# Design review: a minibinder for processive diacylglycerol beta-glucosyltransferase

The target was processive diacylglycerol beta-glucosyltransferase.

Target sequence: MPQQTPKKILILSVSAGAGHMRAAQAIEAYAARDDGAGPAALASHLDMMDFVTPAFRKLYTDFYIKLVNKAPALWGYLYHATHDAPRDSSMQRLRRAVERLNTRALMAQIAAFQPDAIICTHFLPAELLSRALRQHQLSCPVWVQVTDFDLHRMWVHEQMQGYFAATDEVAFRMRHEGIPAERIHVTGIPIMPAFAQLPDRVQCAQAFGLDPRRTTILLMGGGAGLGGLETVAARLLALPGDFQLIVLAGKNAAALAALQALAGRYPGRLLAQGFTSEVERLMACADLVITKPGGLTTSECLALGLPMIVNSPIPGQEERNADYLLEQGVALKAFDAVTLEYRVRLLLDHPEQLQAMRTKALALGRPRAALDVLAQVLA

Starting binder: SIKEFFIDFIKELIDESDGNDKKYYKEALKAVKKMFDKGFNFFDIMYLLAAAPDNGKDWKEILDEL

The predicted pose of the binder on its target:
Amino acid sequence: MPQQTPKKILILSVSAGAGHMRAAQAIEAYAARDDGAGPAALASHLDMMDFVTPAFRKLYTDFYIKLVNKAPALWGYLYHATHDAPRDSSMQRLRRAVERLNTRALMAQIAAFQPDAIICTHFLPAELLSRALRQHQLSCPVWVQVTDFDLHRMWVHEQMQGYFAATDEVAFRMRHEGIPAERIHVTGIPIMPAFAQLPDRVQCAQAFGLDPRRTTILLMGGGAGLGGLETVAARLLALPGDFQLIVLAGKNAAALAALQALAGRYPGRLLAQGFTSEVERLMACADLVITKPGGLTTSECLALGLPMIVNSPIPGQEERNADYLLEQGVALKAFDAVTLEYRVRLLLDHPEQLQAMRTKALALGRPRAALDVLAQVLA
Amino acid sequence: SIKEFFIDFIKELIDESDGNDKKYYKEALKAVKKMFDKGFNFFDIMYLLAAAPDNGKDWKEILDEL
């Protein structure tokens, strides 16, 4: 008899980098499921970039890309310097002035939706709502989902009902920042349902024209810092050994065309893949992935038991994600094309090491992260 | 420095823009220089740029509240 009115959850993210949006989408996807995995909820997802001017959106997006590509050491310095800097009163006055004016459209959307809880997968909405809570302009619980294997102080705000951490170490850092232990939950980072259960390797390999019995390497993440995707692919294909290479070019049409030409020179050895919404099926074909160590990509690989060679981490957050993976024994790091070649040869020649990395990744994976987040928020 | 890198980037946006966008970036450049001089960190500056002028305030009013 007791049909409950579904609780309403609002999820706030930022389309700056892929991870914040993907974590929000994962929580939203699990909230919509009525398969008995967790309590049903009515979820809505808002991107904070929809509340800024087009001129600012361009400034923010283009600057971030330019900074991490052209001056990555400068970004790393900025990341650490702002973590260590104490807040002062002049900065608080400035924030108060701007937050008061900037939040009206967001608050109107919140008022129209009437959420029972809000989940922030980025620190910007968390900061804004912390102020709204202090000013009694908002009364529902607000939760913070950290999307990296590290904690930057920008994620920590007053008045938050709770925090979700990827690991025990992130939770330890949250306690160090003064967050009460009862408000800290180690859940992992939310990933889409498609990554929670490994697809059948034989079926996926057949669908892509791959031999499921051959060692398969998946290359994704653009090849930045390693000479680009075609150059990396050519170097790997020149290695001895009977292996298949999948290169995910995504929406990069020029890279895809170059990789397809390369594939013609190596029949049966290279799959050049364009955009796909089924990356988990490519991962199911793979024994090893070469990628940048984004928080969401890391979480997906761990849940699927995929060993990694991580490359070209963005200084700050991605270096911290890489450090976690290296320390746990689930990844190797390639800092240039020569070390990538060496590490690939090493793992091809030592399948027992590759298997050990897979076992460790599965043990660390959190395929239920989104469900555990929802269980806590809806309790 | 992050200041010089960001200022140079905004100058590039000014050169590539016209109309209302050019006006926005010119005013943003002035505000950014002043905010760095007052010791605001880069993230606070980006937050301020996100918030103004969409709310109908110009940069002068916002900076006068500093």
């Amino acid at each position: 008899m007791p049909q409950q009115t579904p609780k309403k959850i609002l999820i706030l993210s930022v389309s700056a980098g892929a991870g914040h949006m993907r974590a929000a989408q994962a929580i939203e996807a699990y909230a919509a499921r009525d398969d008995g995995a967790g309590p049903a909820a009515l979820a809505s997802h808002l991107d904070m970039m929809d509340f800024v001017t087009p001129a600012f959106r361009k400034l923010y997006t283009d600057f971030y890309i330019k900074l991490v590509n052209k001056a990555p050491a400068l970004w790393g310095y900025l990341y650490h310097a702002t973590h260590d800097a104490p807040r002062d009163s002049s900065m608080q006055r400035l924030r108060r002035a701007v937050e008061r004016l900037n939040t009206r459209a967001l608050m109107a959307q919140i008022a129209a939706f009437q959420p029972d809880a809000i989940i922030c997968t980025h620190f910007l909405p968390a900061e804004l709502l912390s102020r709204a809570l202090r000013q009694h302009q908002l009364s529902c619980p607000v939760w913070v989902q950290v999307t990296d294997f590290d904690l930057h102080r920008m994620w920590v705000h007053e008045q938050m009902q709770g925090y979700f951490a990827a690991t025990d170490e992130v939770a330890f850092r949250m306690r160090h920042e003064g967050i009460p232990a009862e408000r800290i939950h180690v859940t992992g980072i939310p990933i889409m349902p498609a990554f929670a259960q490994l697809p059948d390797r034989v079926q996926c390999a057949q669908a892509f024209g791959l031999d499921p019995r051959r060692t398969t390497i998946l290359l994704m993440g653009g090849g930045a810092g390693l000479g680009g995707l075609e150059t990396v692919a050519a170097r790997l294909l020149a290695l001895p050994g009977d292996f298949q290479l999948i290169v995910l070019a995504g929406k990069n049409a020029a890279a895809l065309a170059a990789l397809q030409a390369l594939a013609g020179r190596y029949p049966g050895r290279l799959l050049a893949q364009g955009f796909t919404s089924e990356v988990e099926r490519l991962m199911a074909c793979a024994d090893l992935v070469i990628t940048k160590p984004g928080g969401l990509t890391t979480s997906e690989c761990l849940a699927l038991g995929l060993p990694m060679i991580v490359n070209s981490p963005i200084p700050g957050q991605e270096e911290r994600n890489a450090d976690y993976l290296l320390e746990q024994g689930v990844a190797l790091k390639a800092f240039d094309a020569v070390t990538l070649e060496y590490r690939v040869r090493l793992l091809l020649d030592h399948p027992e090491q590759l298997q050990a990395m897979r076992t460790k990744a599965l043990a660390l994976g959190r395929p239920r992260a989104a469900l555990d987040v929802l269980a806590q928020v809806l309790a | 420095s992050i200041k010089e890198f960001f200022i140079d980037f905004i100058k590039e946006l000014i050169d590539e823009s016209d109309g209302n966008d050019k006006k926005y970036y010119k005013e943003a450049l002035k505000a950014v220089k002043k905010m760095f001089d007052k010791g605001f960190n880069f993230f606070d500056i980006m937050y301020l740029l996100a918030a103004a002028p969409d709310n109908g305030k110009d940069w002068k009013e916002i900076l006068d509240e500093l």

All structures and binding outcomes here were predicted by computation, and none was measured.

## Step 1: Glu12→His and Ala50→Met

The binder's Glu12 formed a salt bridge with target Lys66, and its Ala50 touched target Phe56. Predicted affinity was essentially unchanged, so the starting design remained the incumbent. His12 lost the bridge, while Met50 reached target Val52, Phe56 and Leu124. The extra packing may have offset the lost charge pair.

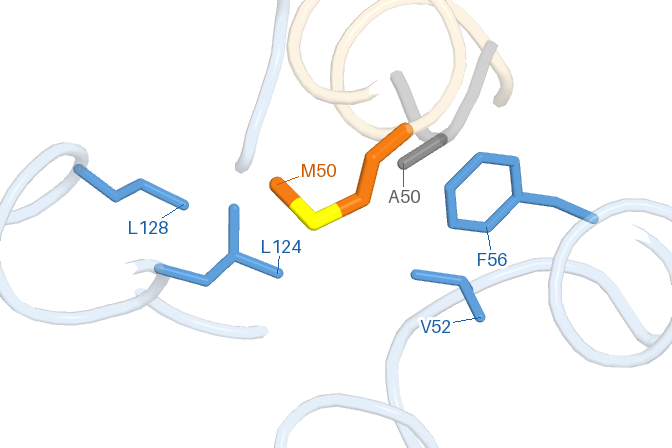
Ala50→Met, with the old side chain gray, the new one orange, and target Val52, Phe56, Leu124 and Leu128 blue. Here and below, any dashes link polar atoms that lie close in one sampled model; the text counts only contacts that most of the models share.

## Step 2: Phe42→Leu and Leu48→Lys

In binder helix 3, Phe42 lay against target Phe63 and Leu78, and Leu48 against target Leu94 and Val98. The variant was far less likely to bind, by the model. It could not be placed reliably. A charge facing hydrophobic residues was a plausible cause, though the smaller residue 42 may have contributed.

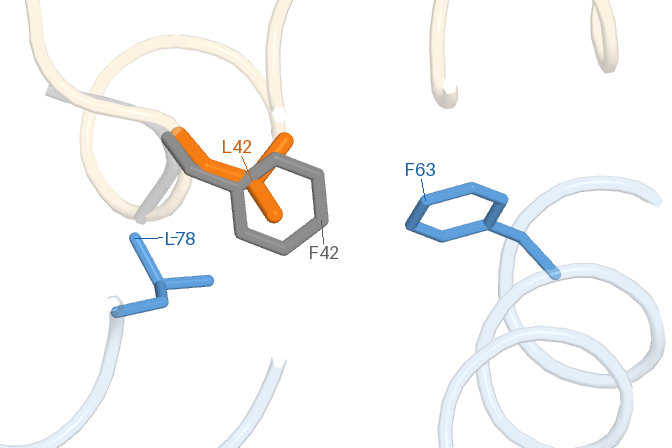
Phe42→Leu, overlaid on the earlier design's pose, with target Phe63 and Leu78.

## Step 3: Phe5→Leu and Phe42→Ala

Phe5, in binder helix 1, nestled among target Phe63, Lys66, Leu67, Ala71 and Leu74, while Phe42 met target Phe63 and Leu78. Predicted affinity fell steeply. No dependable complex emerged, perhaps because two rings covering one hydrophobic patch were removed together.

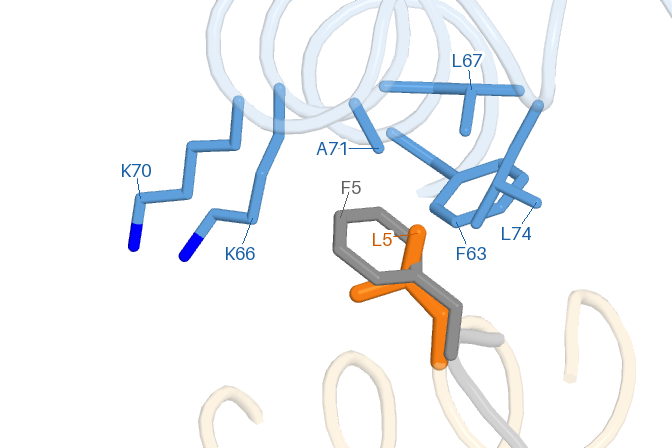
Phe5→Leu among target Phe63, Lys66, Leu67, Ala71 and Leu74.

## Step 4: Phe42→Met and Ile62→Ala

The binder's Phe42 contacted target Phe63 and Leu78, whereas its Ile62, in helix 4, had no consistent partner. Predicted binding held about level, and the incumbent stayed. Met42 kept both contacts, and Ala62 grazed target Arg100. A long hydrophobic side chain could apparently stand in for the ring.

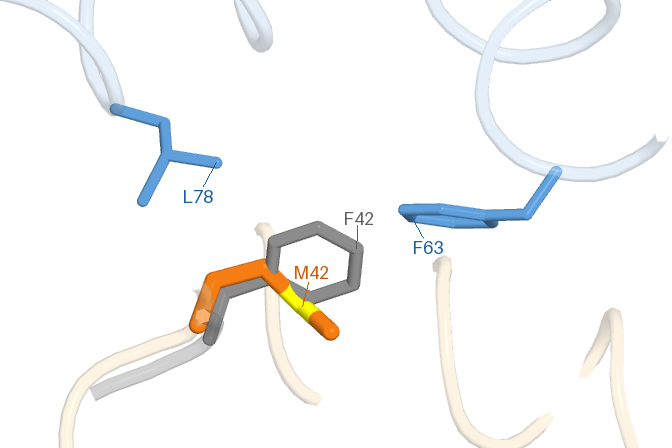
Phe42→Met beside target Phe63 and Leu78.

## Step 5: Phe6→Leu and Phe42→Tyr

Phe6, in binder helix 1, touched target Leu59 and Phe63, and Phe42 touched target Phe63 and Leu78. This was a better predicted binder and became the incumbent. Leu6 kept only target Phe63, while Tyr42 added target Trp75. Binder Ile10, Phe43 and Ala50 gained target Leu59, Phe123 and Leu124 respectively, though binder Met46 and Leu48 lost some packing. Tyrosine's longer reach or a resettled helix 1 could explain the gain, but neither substitution was tested alone.

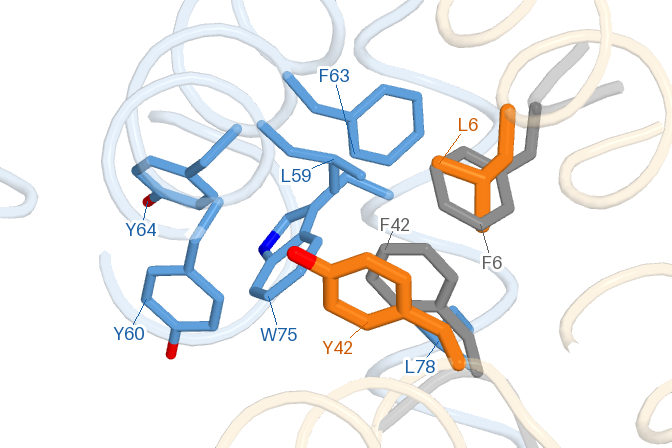
Phe42→Tyr and Phe6→Leu with target Leu59, Phe63, Trp75 and Leu78.

## Step 6: Ile10→Val and Asp44→Leu

In the new incumbent, Ile10 rested on target Leu59, and Asp44, in helix 3, on target Leu94. The pair was expected to hurt binding. The shorter Val10 only brushed its partner, while Leu44 kept target Leu94. Binder Phe40, Tyr47 and Ala50 lost contacts, suggesting looser packing overall.

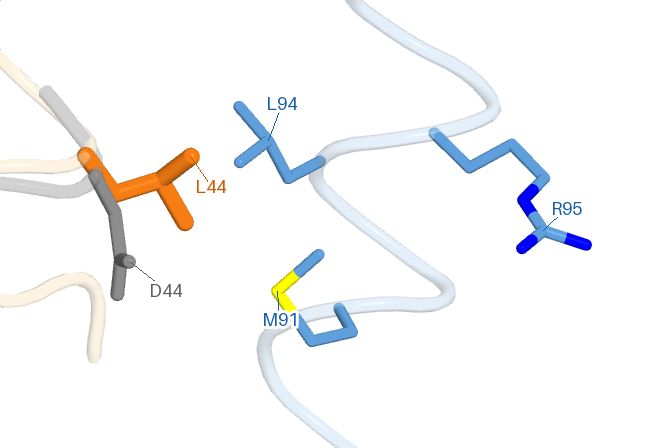
Asp44→Leu near target Met91, Leu94 and Arg95.

## Step 7: Phe9→Asn and Leu66→Glu

Phe9, in binder helix 1, spanned target Leu59, Asp62, Phe63 and Lys66, and the binder's terminal Leu66 met target Arg93 and Leu94. The result was a much poorer predicted binder. Asn9 touched target Phe63 and hydrogen-bonded to target Lys66, while Glu66 made no lasting contact. The hydrogen bond probably could not repay the lost hydrophobic burial.

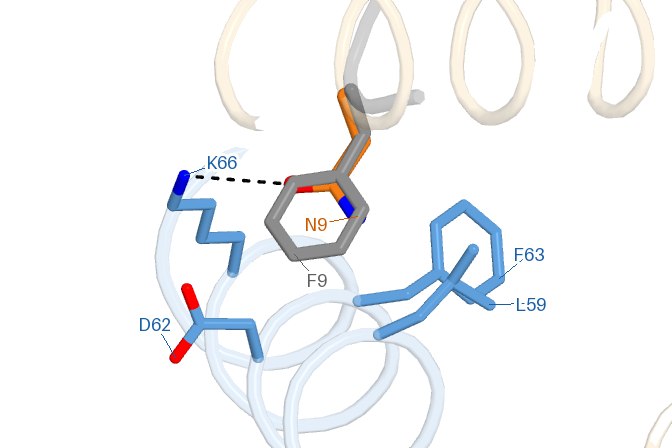
Phe9→Asn with target Leu59, Asp62, Phe63 and Lys66.

## Step 8: Leu6→Glu and Tyr25→Gly

Binder Leu6 touched target Phe63. Tyr25, in binder helix 2, leaned on target Ala55 and Leu59 and hydrogen-bonded to the Ala55 backbone. Modelled affinity dropped sharply. With no reliable placement, the cause was uncertain: glutamate may have buried a charge, while glycine removed the ring and may have loosened the helix.

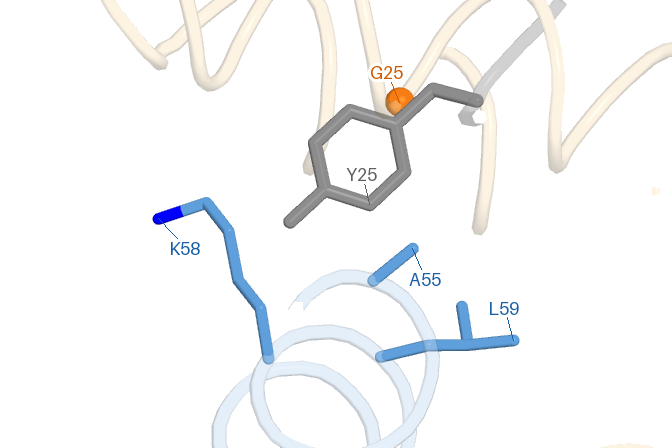
Tyr25→Gly beside target Ala55, Lys58 and Leu59.

## Step 9: Phe5→Gln and Ile62→Lys

Binder Phe5 filled the patch around target Phe63, Leu67 and Leu74, and binder Ile62 now touched target Ala97 and Leu101. By the model, binding became far less likely. No trustworthy arrangement was found, plausibly because both substitutions offered polar groups to largely nonpolar surfaces.

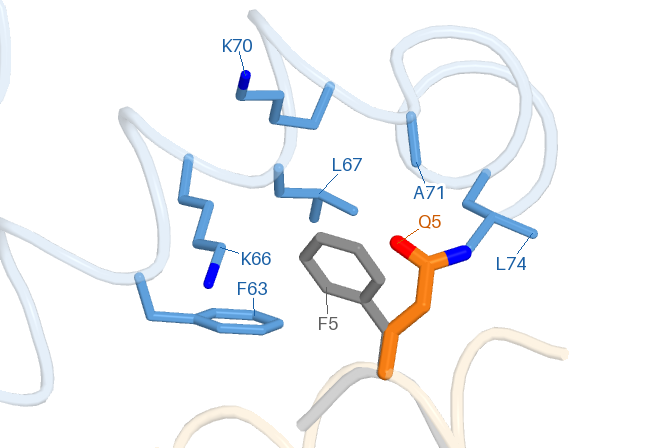
Phe5→Gln, superimposed on the earlier design's pose, with target Phe63, Lys66, Leu67 and Leu74.

## Step 10: Asp58→Ser and Ile62→Met

Asp58, in a binder loop, contacted target Leu101, and Ile62 contacted target Ala97 and Leu101. Predicted affinity fell. Ser58 had no stable partner, Met62 shifted to target Val98, and binder Leu66 lost target Arg93. Reduced cover of target Leu101 may have been the cost.

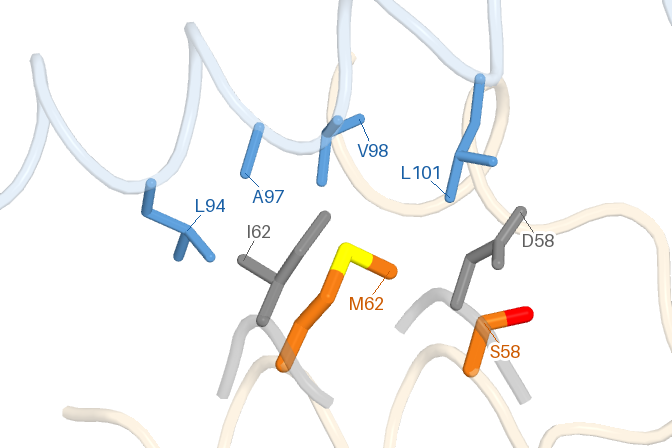
Ile62→Met and Asp58→Ser with target Leu94, Ala97, Val98 and Leu101.

## Step 11: Leu6→Arg and Ala50→Gln

The binder's Leu6 sat against target Phe63, and its Ala50 against target Phe56 and Leu124. These substitutions were expected to hurt greatly. The model gave no credible complex. Both positions had accepted other hydrophobic residues, so polarity seemed a likelier problem than size.

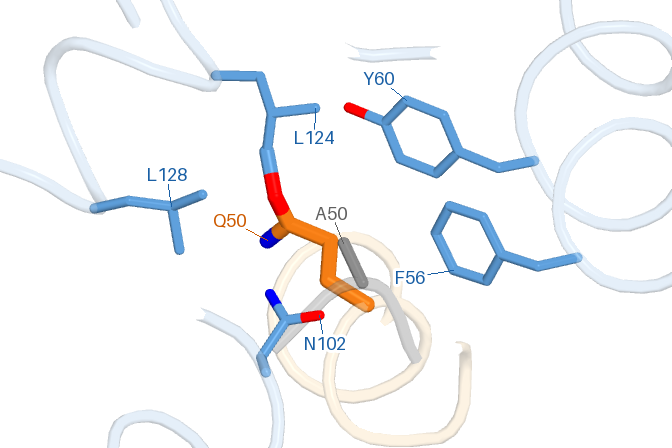
Ala50→Gln near target Phe56, Tyr60, Asn102 and Leu124.

## Step 12: Phe40→Met and Asp44→Leu

Phe40, in the loop before binder helix 3, touched target Ser90 and Leu94, sharing the latter with binder Asp44. The variant was a poorer predicted binder. Met40 only skimmed target Arg93, Leu44 moved to target Arg93 and Ala97, and binder Phe43 and Tyr47 lost contacts. The missing ring may have mattered, although Asp44→Leu, shared with step 6, was also suspect.

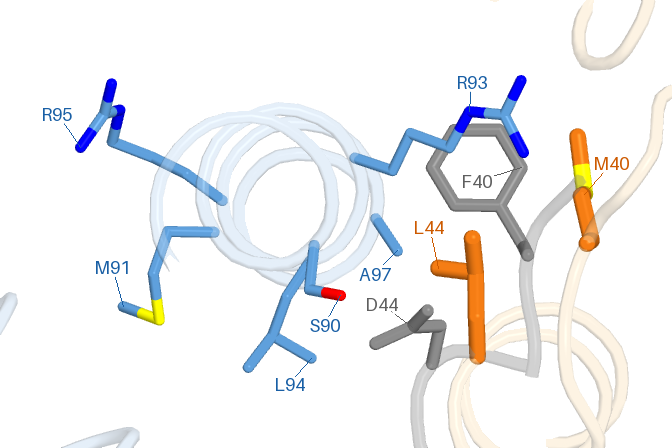
Asp44→Leu and Phe40→Met with target Ser90, Arg93, Leu94 and Ala97.

## Step 13: Tyr42→Glu and Glu65→Gln

Binder Tyr42 lay among target Phe63, Trp75 and Leu78, while Glu65, in binder helix 4, formed a salt bridge with target Arg100. Predicted affinity fell a long way. The binder found no convincing position. A carboxylate in the aromatic patch was the likelier cause, but neutralizing residue 65 may have added to it.

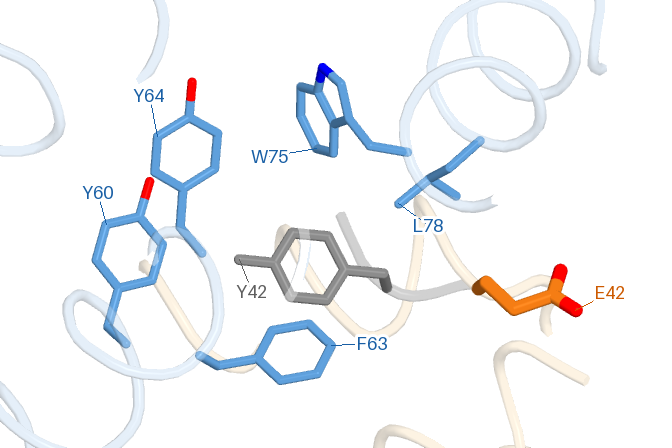
Tyr42→Glu among target Tyr60, Phe63, Trp75 and Leu78.

## Step 14: Ala31→Val and Tyr47→Pro

Ala31, in binder helix 2, made no regular target contact, and Tyr47, in helix 3, touched target Val98, Glu127 and Leu128. Predicted affinity rose, and the variant became the incumbent. Val31 also lacked a partner, Pro47 met target Leu124 and Glu127, and binder Ile62 and Leu66 lost some packing. The contacts did not explain the gain. Proline usually strains a helix, but its compact ring may have fitted here, or valine may have firmed up the binder's fold.

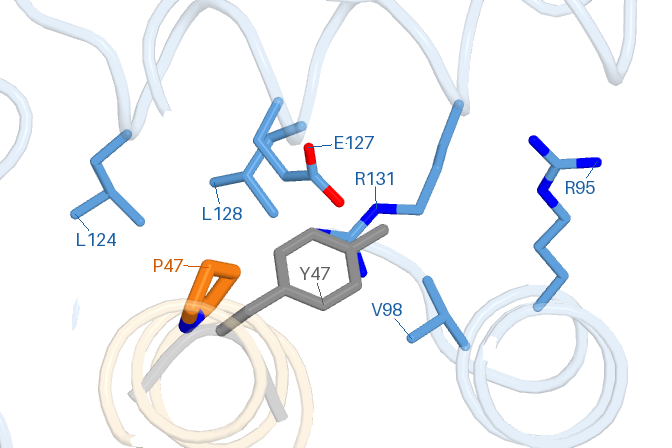
Tyr47→Pro with target Val98, Leu124, Glu127 and Leu128.

## What the target wants from a binder

The best design came from step 14 and carried Phe6→Leu, Ala31→Val, Phe42→Tyr and Tyr47→Pro. It was a far better predicted binder than the start, with a confidently modelled interface.

Final binder: SIKEFLIDFIKELIDESDGNDKKYYKEALKVVKKMFDKGFNYFDIMPLLAAAPDNGKDWKEILDEL

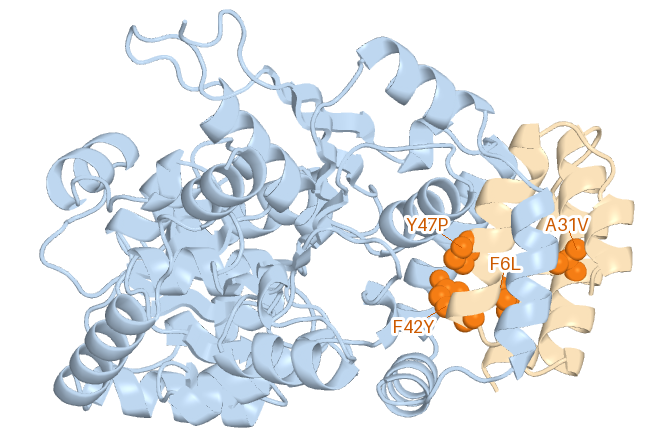
The final complex, with the target pale blue, the binder pale orange and the side chains that differ from the start as orange spheres.

The predictions favored broad hydrophobic cover of target Phe56, Leu59, Phe63, Trp75 and Leu78. On the binder, that meant aromatic rings at positions 5 and 9, leucine at 6, isoleucine at 10, a large uncharged residue such as tyrosine at 42, and a nonpolar one at 50. Binder Phe43 and Met46, never varied, added packing, and compact Pro47 sat against target Leu124.

Around this core, the favored design kept Phe40, Leu48 and Ile62 along target Leu94, Val98 and Leu101. Its Tyr25 and Asp54 hydrogen-bonded to the target backbone, and its Glu65 paired with target Arg96 and Arg100. The salt bridge from binder Glu12 appeared replaceable.

The predictions disfavored polar or charged replacements at hydrophobic contacts, loss of the rings at binder positions 5, 9, 25 and 40, and both variants carrying Leu44. Because every step paired two substitutions, these preferences for individual positions remained inferences.